The surface this binder covers is a largely helical patch of the FecR N-terminal domain-containing protein from Alphaproteobacteria, where aromatic and charged side chains lie close together, bordered by a loop at the chain's end.

The target sequence is: MGKHQQDFETALAGDELARQTFSWLAPSHRHDFVSWIDAAVAERDRFTRIQAAVDILAGREAVRRN

Our starting binder is an antibody Fv: VH: QVQLVQSGAEVKKPGASVKVSCKASGYTYTLNTMHWVRQAPGQGLEWIGYIIDVIGTTYYNQKFKNRVTMTRDTSTSTAYMELSRLRSEDTAVYYCARAFFVALLAPNAMYIWGQGTTLTVSS VL: DIQMTQSPSSLSASVGDRVTITCKASQSVSDNGNNFLNWYQQKPGKAPKLLIYAASNLQSGVPSRFSGSGSGTDFTLTISPVQAEDFATYYCQQYYTKPVTFGAGTKLELK

This is the structural model for those sequences.
């Protein structure tokens, strides 16, 4: 069990809307989130990407970035 | 409302490169994916790859991986696809198409398409 | 890679007919009740246009004479009644896995 896989899974478990959204995505989309998070070199950057992913999946970020 | 306007037709020789642009007019959602799809004369649709707007991540169909580069310029709302080492088999119409990266109702559907850019590769 | 097989490759119909176009995936494109399958219409010289997303949902602005159904590996697009503007080529497309793949198309021609 990889440390990185657990931290994103833990973050998803803590946000019901994000978790549900992630479970409904196609495998191709789930892979895109995981790949983006795993591309972070520094742990601080990884944490930031995990929080952003959770916010996006919960619908909190999508509208304001346009 | 939103339109995708592509750069004009290109004629290239084998071995050259082409860079096609795709500009979004109107407003642009930051959680969009820009796909590139081509269609050879008389043939069906073939997916080349995509770029995820907000994070810049790309995924290329393995067929094109060593010859294609997709980029975007968020300040001009323009996506680019560059194809190198052109061959006659690359003669096709190239489309950009926008899909939602995450959507409640229409995930990954290419809901807006550019008008197409015709590329002719001949000696 | 998931291959998408459409049938028939072409068919002729008259205005007013009911037509059914099928699309078969080489493996399931469904998960947890979701169908990762879209349908597009393309007229000569034009870009494709989205008709149906997620197998059965009508895209905004698309007439209700278009409908989609199916799950797993077997999907259908139905046009009833066919109108003059519906003579075009129709493509299915899966987005369950990468690479995204399209069917080879079904050309609907005026009889």
């Amino acid at each position: 069990m990889g440390k990185h896989q657990q931290d994103f899974e833990t973050a998803l478990a803590g946000d019901e809307l994000a978790r549900q959204t992630f479970s409904w995505l196609a495998p191709s989309h789930r892979h895109d989130f995981v790949s983006w998070i795993d591309a972070a070199v520094a742990e601080r950057d990884r944490f930031t990407r995990i929080q952003a992913a959770v916010d996006i999946l919960a619908g909190r970020e999508a509208v304001r970035r346009n | 409302q939103v339109q995708l306007v592509q750069s004009g037709a290109e004629v290239k020789k084998p071995g050259a490169s082409v860079k096609v642009s795709c500009k979004a007019s109107g407003y642009t959602y930051t959680l969009n994916t820009m796909h590139w799809v081509r269609q050879a004369p008389g043939q069906g649709l073939e997916w080349i790859g995509y770029i995820i707007d907000v994070i810049g991540t790309t995924y290329y169909n393995q067929k094109f991986k060593n010859r294609v580069t997709m980029t975007r310029d968020t300040s001009t709302s323009t996506a680019y696809m560059e194809l190198s080492r052109l061959r006659s088999e690359d003669t096709a119409v190239y489309y950009c198409a926008r899909a939602f990266f995450v959507a409640l109702l229409a995930p990954n559907a290419m809901y807006i398409w550019g008008q197409g850019t015709t590329l002719t590769v001949s000696s | 890679d998931i291959q998408m097989t459409q049938s028939p490759s072409s068919l002729s119909a008259s205005v007013g007919d009911r037509v059914t176009i099928t699309c078969k995936a080489s493996q399931s494109v469904s998960d947890n009740g979701n169908n990762f399958l879209n349908w597009y219409q393309q007229k000569p010289g034009k870009a494709p246009k989205l008709l149906i997303y997620a197998a059965s949902n009508l895209q905004s602005g698309v007439p209700s004479r278009f409908s989609g159904s199916g799950s797993g590996t077997d999907f259908t697009l139905t046009i009833s009644p066919v109108q003059a503007e519906d003579f075009a080529t129709y493509y299915c497309q899966q987005y369950y896995t990468k690479p995204v793949t399209f069917g080879a198309g079904t050309k609907l021609e005026l009889k």

Every structure and outcome here is a computed prediction, untested by experiment. Binder residues are marked VH or VL and numbered sequentially along each chain; unmarked residues belong to the target.

VH Phe101 rests against His29, Asp32 and Phe33, with a backbone hydrogen bond to His29. How would you characterise the impact of VH Phe101Leu on the bound state?

Result: Predicted stability is about the same, and phenylalanine stays. Leucine may supply enough hydrophobic bulk, but the variant cannot be placed reliably.

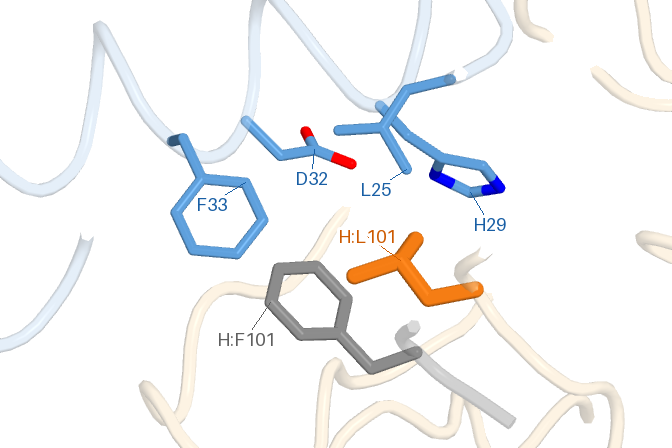
VH Phe101Leu beside Leu25, His29, Asp32 and Phe33, with the old side chain gray, the new one orange and target residues blue. These views use one predicted model apiece and draw its polar contacts as dashes; the discussion ignores those that don't recur across predictions.

VH Ile52, like VH Phe101, touches Asp32. Is VH Ile52Val/Phe101Ala predicted to bind more strongly?

Result: No, it is predicted to bind more weakly. Its pose is uncertain; trimming both side chains plausibly removes useful packing.

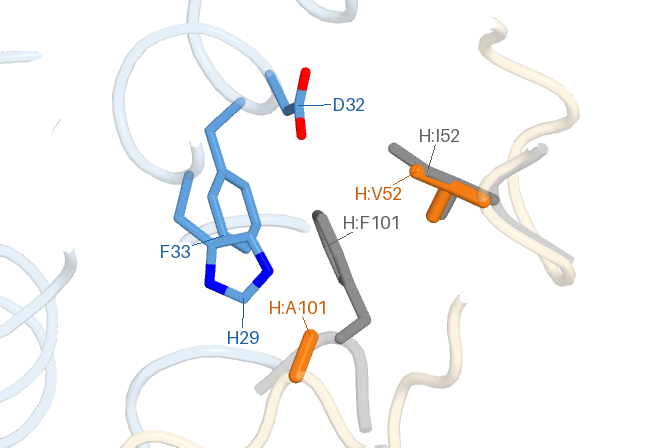
VH Ile52Val/Phe101Ala overlaid on the earlier pose, with His29, Asp32 and Phe33.

VH Ile55 lies against Trp36. Does VH Ile55Leu improve on the best design so far?

Result: Yes, predicted binding improves greatly, and we carry the substitution forward. Leucine still meets Trp36, VH Thr57 joins it, and VH Leu104 reaches Trp24. Moving the side chain's branch point outward probably gives a better fit against the indole ring.

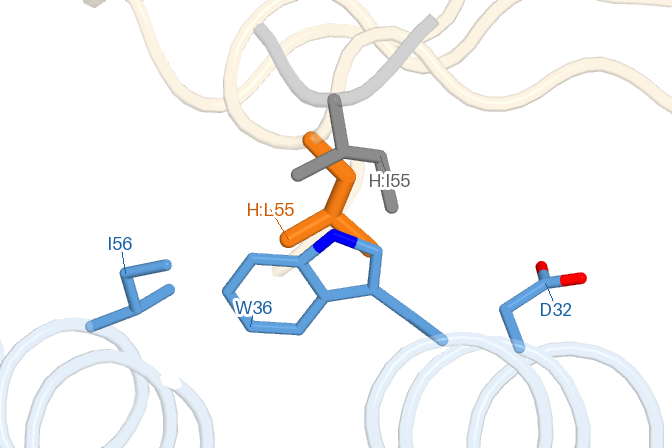
VH Ile55Leu with Asp32, Trp36 and Ile56.

Now VH Leu55 sits on Trp36. What does VH Leu55Tyr do to the bound state?

Result: The modelled complex is strongly destabilised. Tyrosine still touches Trp36, but VH Thr57 loses that residue, VH Val54 loses Ile56 and VH Tyr50 loses His29, although VH Val102 gains Ile56. The larger ring may displace its neighbours.

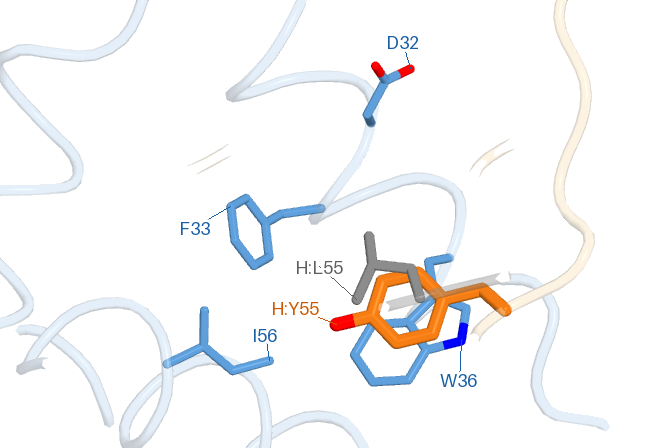
VH Leu55Tyr with Asp32, Phe33, Trp36 and Ile56.

While VH Leu55 covers Trp36, VL Asp31 forms a salt bridge with Arg30. Should we expect tighter binding from VH Leu55Asp/VL Asp31His?

Result: No, predicted binding is far weaker, with no dependable pose. Putting a charge beside Trp36 and removing Arg30's acidic partner could each be costly.

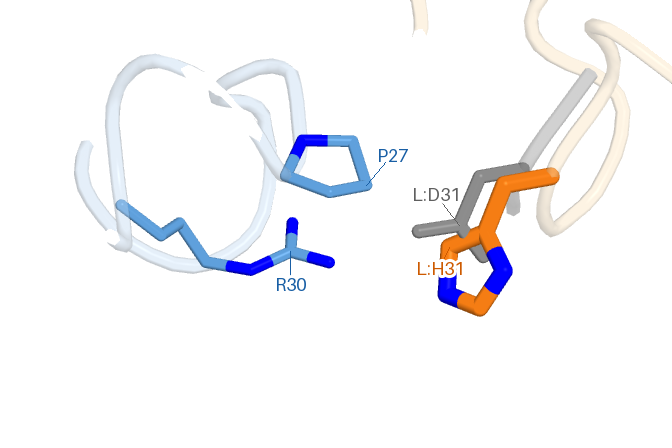
VL Asp31His overlaid on the earlier pose, with Pro27 and Arg30.

VH Asp53 grazes Arg64, and VH Thr57 contacts Trp36. Does VH Asp53Glu/Thr57Ile improve binding?

Result: No, computed binding declines sharply. The glutamate finds no lasting partner, while the isoleucine retains Trp36. VH Leu55 gains Ile56, but VH Phe101 loses Asp32, VH Val102 loses Phe33 and VL Lys98 loses its hydrogen bond to His31. The added bulk seems to disturb the wider interface.

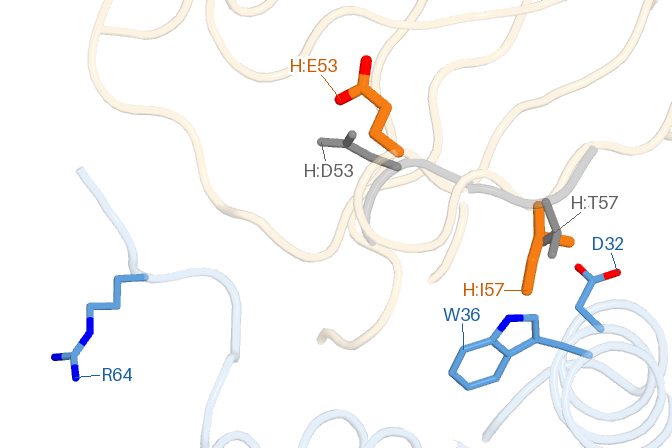
VH Asp53Glu/Thr57Ile with Asp32, Trp36 and Arg64.

VL Lys98 hydrogen-bonds to His31 and the Ser28 backbone, and pairs its charge with Asp32. How does VL Lys98Arg affect the bound state?

Result: Predicted stability is essentially unaltered, so lysine stays. Arginine makes the same interactions, though VH Asn108 no longer rests against His29. Either positive side chain appears to serve.

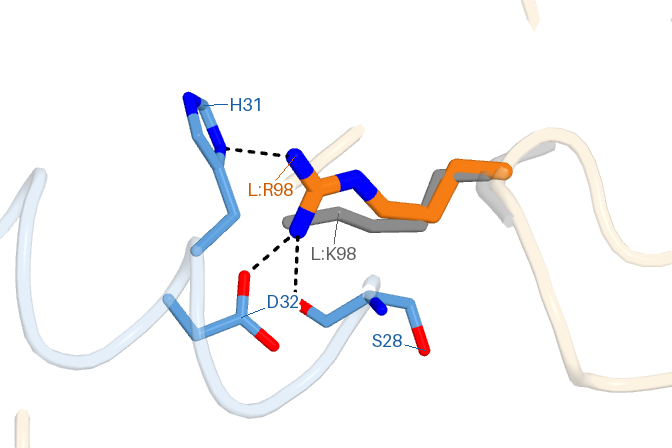
VL Lys98Arg with Ser28, His31 and Asp32.

Return to VH Phe101, nestled among His29, Asp32 and Phe33. Is VH Phe101Ser predicted to bind more strongly?

Result: No, it is expected to bind far more weakly. No trustworthy pose emerges, but small, polar serine presumably cannot cover the surface that the ring does.

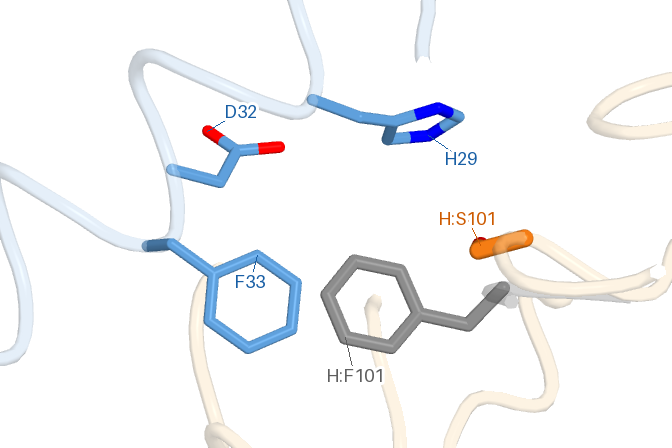
VH Phe101Ser with His29, Asp32 and Phe33.

VH Thr30 leans on Arg64, while VH Ala106 has no consistent target contact. Does VH Thr30Asn/Ala106Pro improve on the best design so far?

Result: Yes, predicted binding improves, and both substitutions are kept. The asparagine only brushes Ala62 and Val63, the proline has no regular partner, and VH Leu104 loses Trp24. These contacts do not explain the gain; proline might stiffen its loop helpfully.

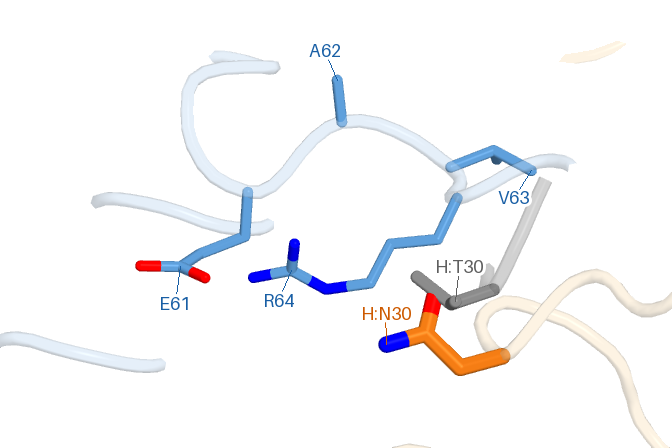
VH Thr30Asn with Glu61, Ala62, Val63 and Arg64.

VH Leu31 skims Ile56 and Glu61; VL Tyr96 lies against Pro27 and shares a backbone hydrogen bond with Ser28. What is the impact of VH Leu31Ile/VL Tyr96Lys on the bound state?

Result: It is predicted to be destabilised. The isoleucine skims only Glu61. The lysine preserves tyrosine's contacts and adds a hydrogen bond to Ser28, but VL Lys98 loses its bond to His31, perhaps unsettled by the nearby positive charge.

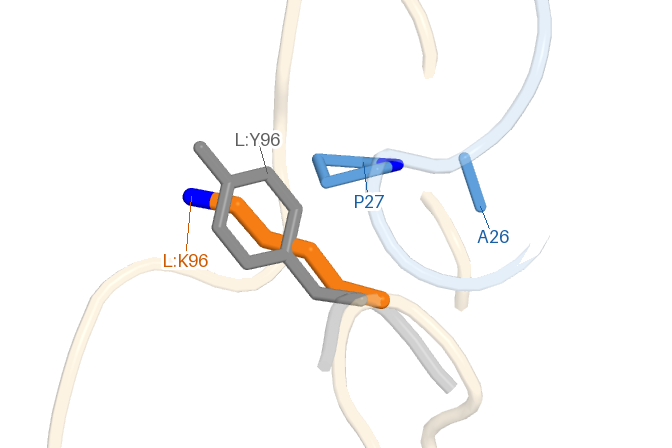
VL Tyr96Lys with Ala26 and Pro27.

VH Ile52 touches Asp32, whereas VH Leu104 now lacks a stable partner. Would VH Ile52Pro/Leu104Ile bind more strongly?

Result: No, modelled binding is much weaker, and the pose is unresolved. Proline may distort the backbone near Asp32, though this step cannot separate the two substitutions.

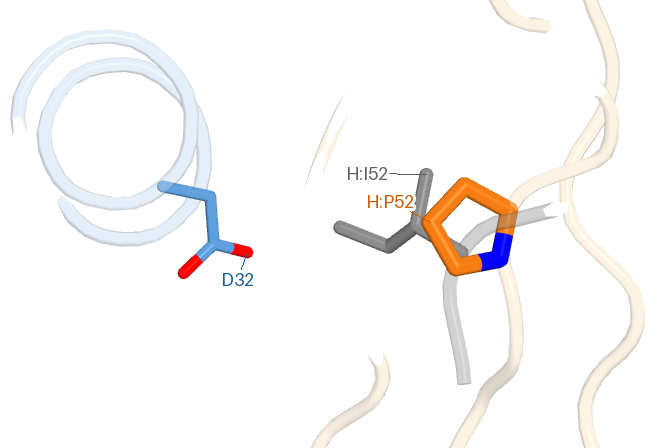
VH Ile52Pro with Asp32.

Recall that VH Leu55 contacts Trp36, and VL Tyr96 contacts Pro27 and Ser28. Does VH Leu55Tyr/VL Tyr96Glu improve binding?

Result: No, predicted binding falls steeply. The glutamate retains both partners, and the new tyrosine touches Trp36 and Ile56. The VH loop bearing Phe101 gains contacts with His29 and Ile56, but VH Tyr50 and VH Val54 again lose theirs. Since VH Leu55Tyr alone is very damaging in the earlier comparison, it may account for this decline.

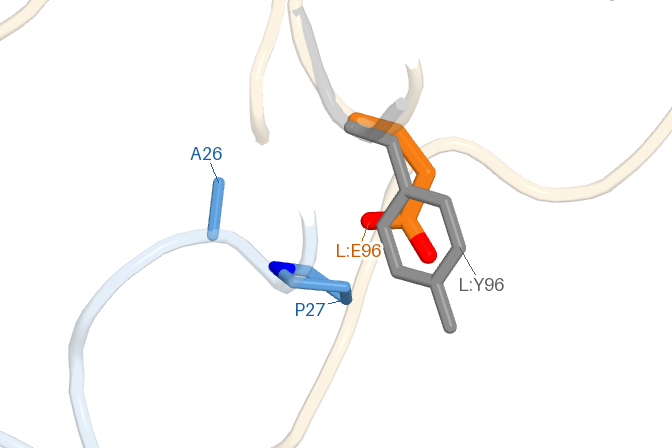
VL Tyr96Glu with Ala26 and Pro27.

VH Tyr29 lightly contacts Val63 and Arg64; VH Tyr50 sits against His29 and Asp32, hydrogen-bonding to the latter. How would you expect VH Tyr29Glu/Tyr50Lys to affect the bound state?

Result: The computed complex is destabilised. The glutamate holds no target residue, and the lysine forms a salt bridge with Asp32 but leaves His29. VH Tyr59 picks up Asp32 and Ser35, and VH Val102 meets Ile56. These gains apparently cannot replace the aromatic rings.

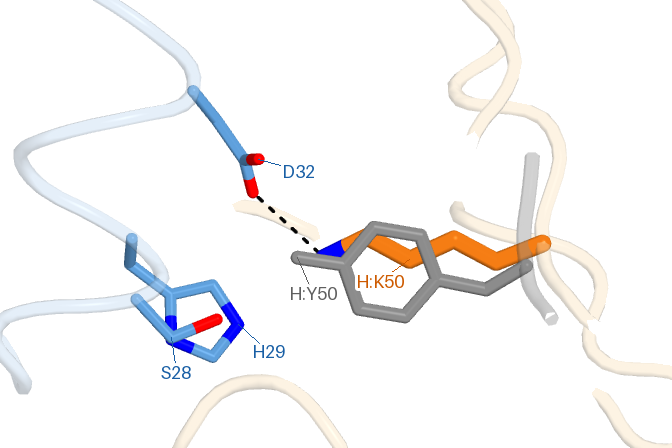
VH Tyr50Lys with Ser28, His29 and Asp32.

VH Gly26 makes no persistent contact, while VH Phe101 engages His29, Asp32 and Phe33. Is VH Gly26Thr/Phe101Gln predicted to bind more strongly?

Result: No, the prediction is far weaker binding. The binder shifts, leaving the glutamine just grazing Leu25 and the threonine unengaged. VH Leu31 gains Phe33, but VH Val102 loses it, and contacts from VH Asn108 to His29 and VL Lys98 to His31 disappear. As with serine, a polar replacement for the ring is the likely cause.

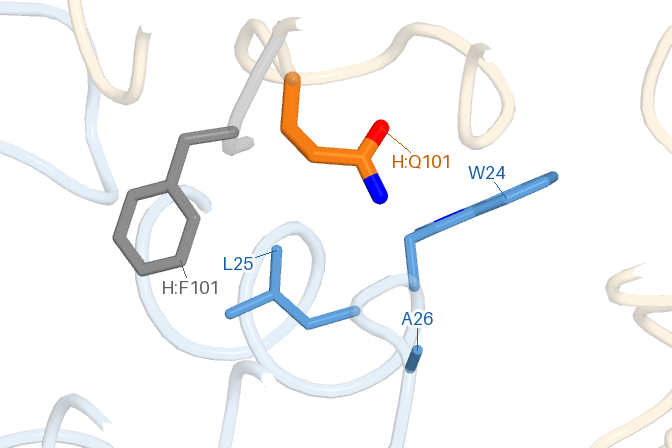
VH Phe101Gln with Trp24, Leu25 and Ala26, the old binder overlaid on the new pose.

VH Leu31 has only glancing contact with Ile56 and Glu61; VL Tyr95 touches Ala26 and hydrogen-bonds through its backbone to Ser28. Does VH Leu31Thr/VL Tyr95Asp improve on the best design so far?

Result: Yes, predicted binding improves, and both are kept. The aspartate gives up Ala26 but preserves the Ser28 bond. The threonine and VH Tyr29 settle against Ala62, while backbone hydrogen bonds join VH Thr28 to Arg65 and VH Asn30 to Val63. The smaller threonine may let the two loops approach, although neither substitution is tested alone.

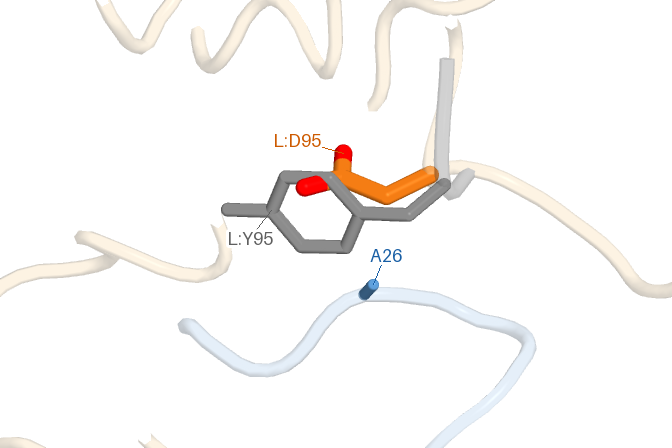
VL Tyr95Asp with Ala26.

The best design overall carries VH Thr30Asn/Leu31Thr/Ile55Leu/Ala106Pro and VL Tyr95Asp. It is predicted to bind far better than the start, with a confidently modelled interface.

Its sequence is: VH: QVQLVQSGAEVKKPGASVKVSCKASGYTYNTNTMHWVRQAPGQGLEWIGYIIDVLGTTYYNQKFKNRVTMTRDTSTSTAYMELSRLRSEDTAVYYCARAFFVALLPPNAMYIWGQGTTLTVSS VL: DIQMTQSPSSLSASVGDRVTITCKASQSVSDNGNNFLNWYQQKPGKAPKLLIYAASNLQSGVPSRFSGSGSGTDFTLTISPVQAEDFATYYCQQDYTKPVTFGAGTKLELK

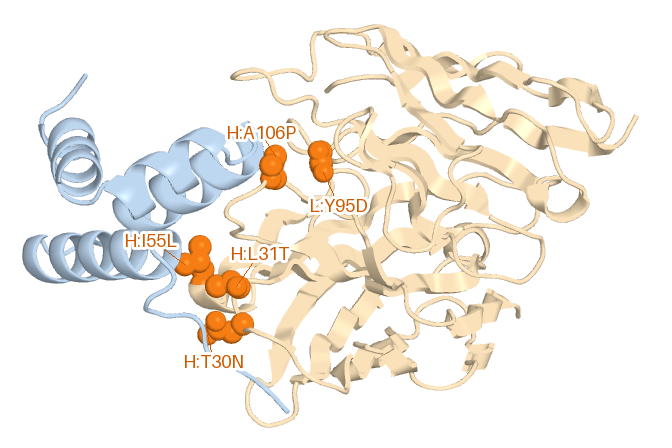
The whole final complex, with the target pale blue, the binder pale orange and side chains that differ from the start as orange spheres.

So what does this target want? The predictions favour leucine at VH 55 against Trp36, and a sizeable hydrophobic side chain at VH 101 against His29, Asp32 and Phe33, with phenylalanine more securely placed than leucine. Around Asp32, they favour retaining VH Tyr50 and VH Ile52, and accept lysine or arginine at VL 98. The best model also keeps VL Asp31 opposite Arg30 and backbone bonds from VL 95 and VL 96 to Ser28, while VH Asn30 and the compact VH Thr31 lie along the target's terminal loop.

The predictions argue against tyrosine at VH 55 and small or polar residues at VH 101. On the weaker evidence of paired substitutions, they also discourage aspartate at VH 55, proline at VH 52, lysine at VH 50 and extra bulk at VH 53 and VH 57. A substitution can keep its own contact while its neighbours lose theirs, so judge it across the whole interface.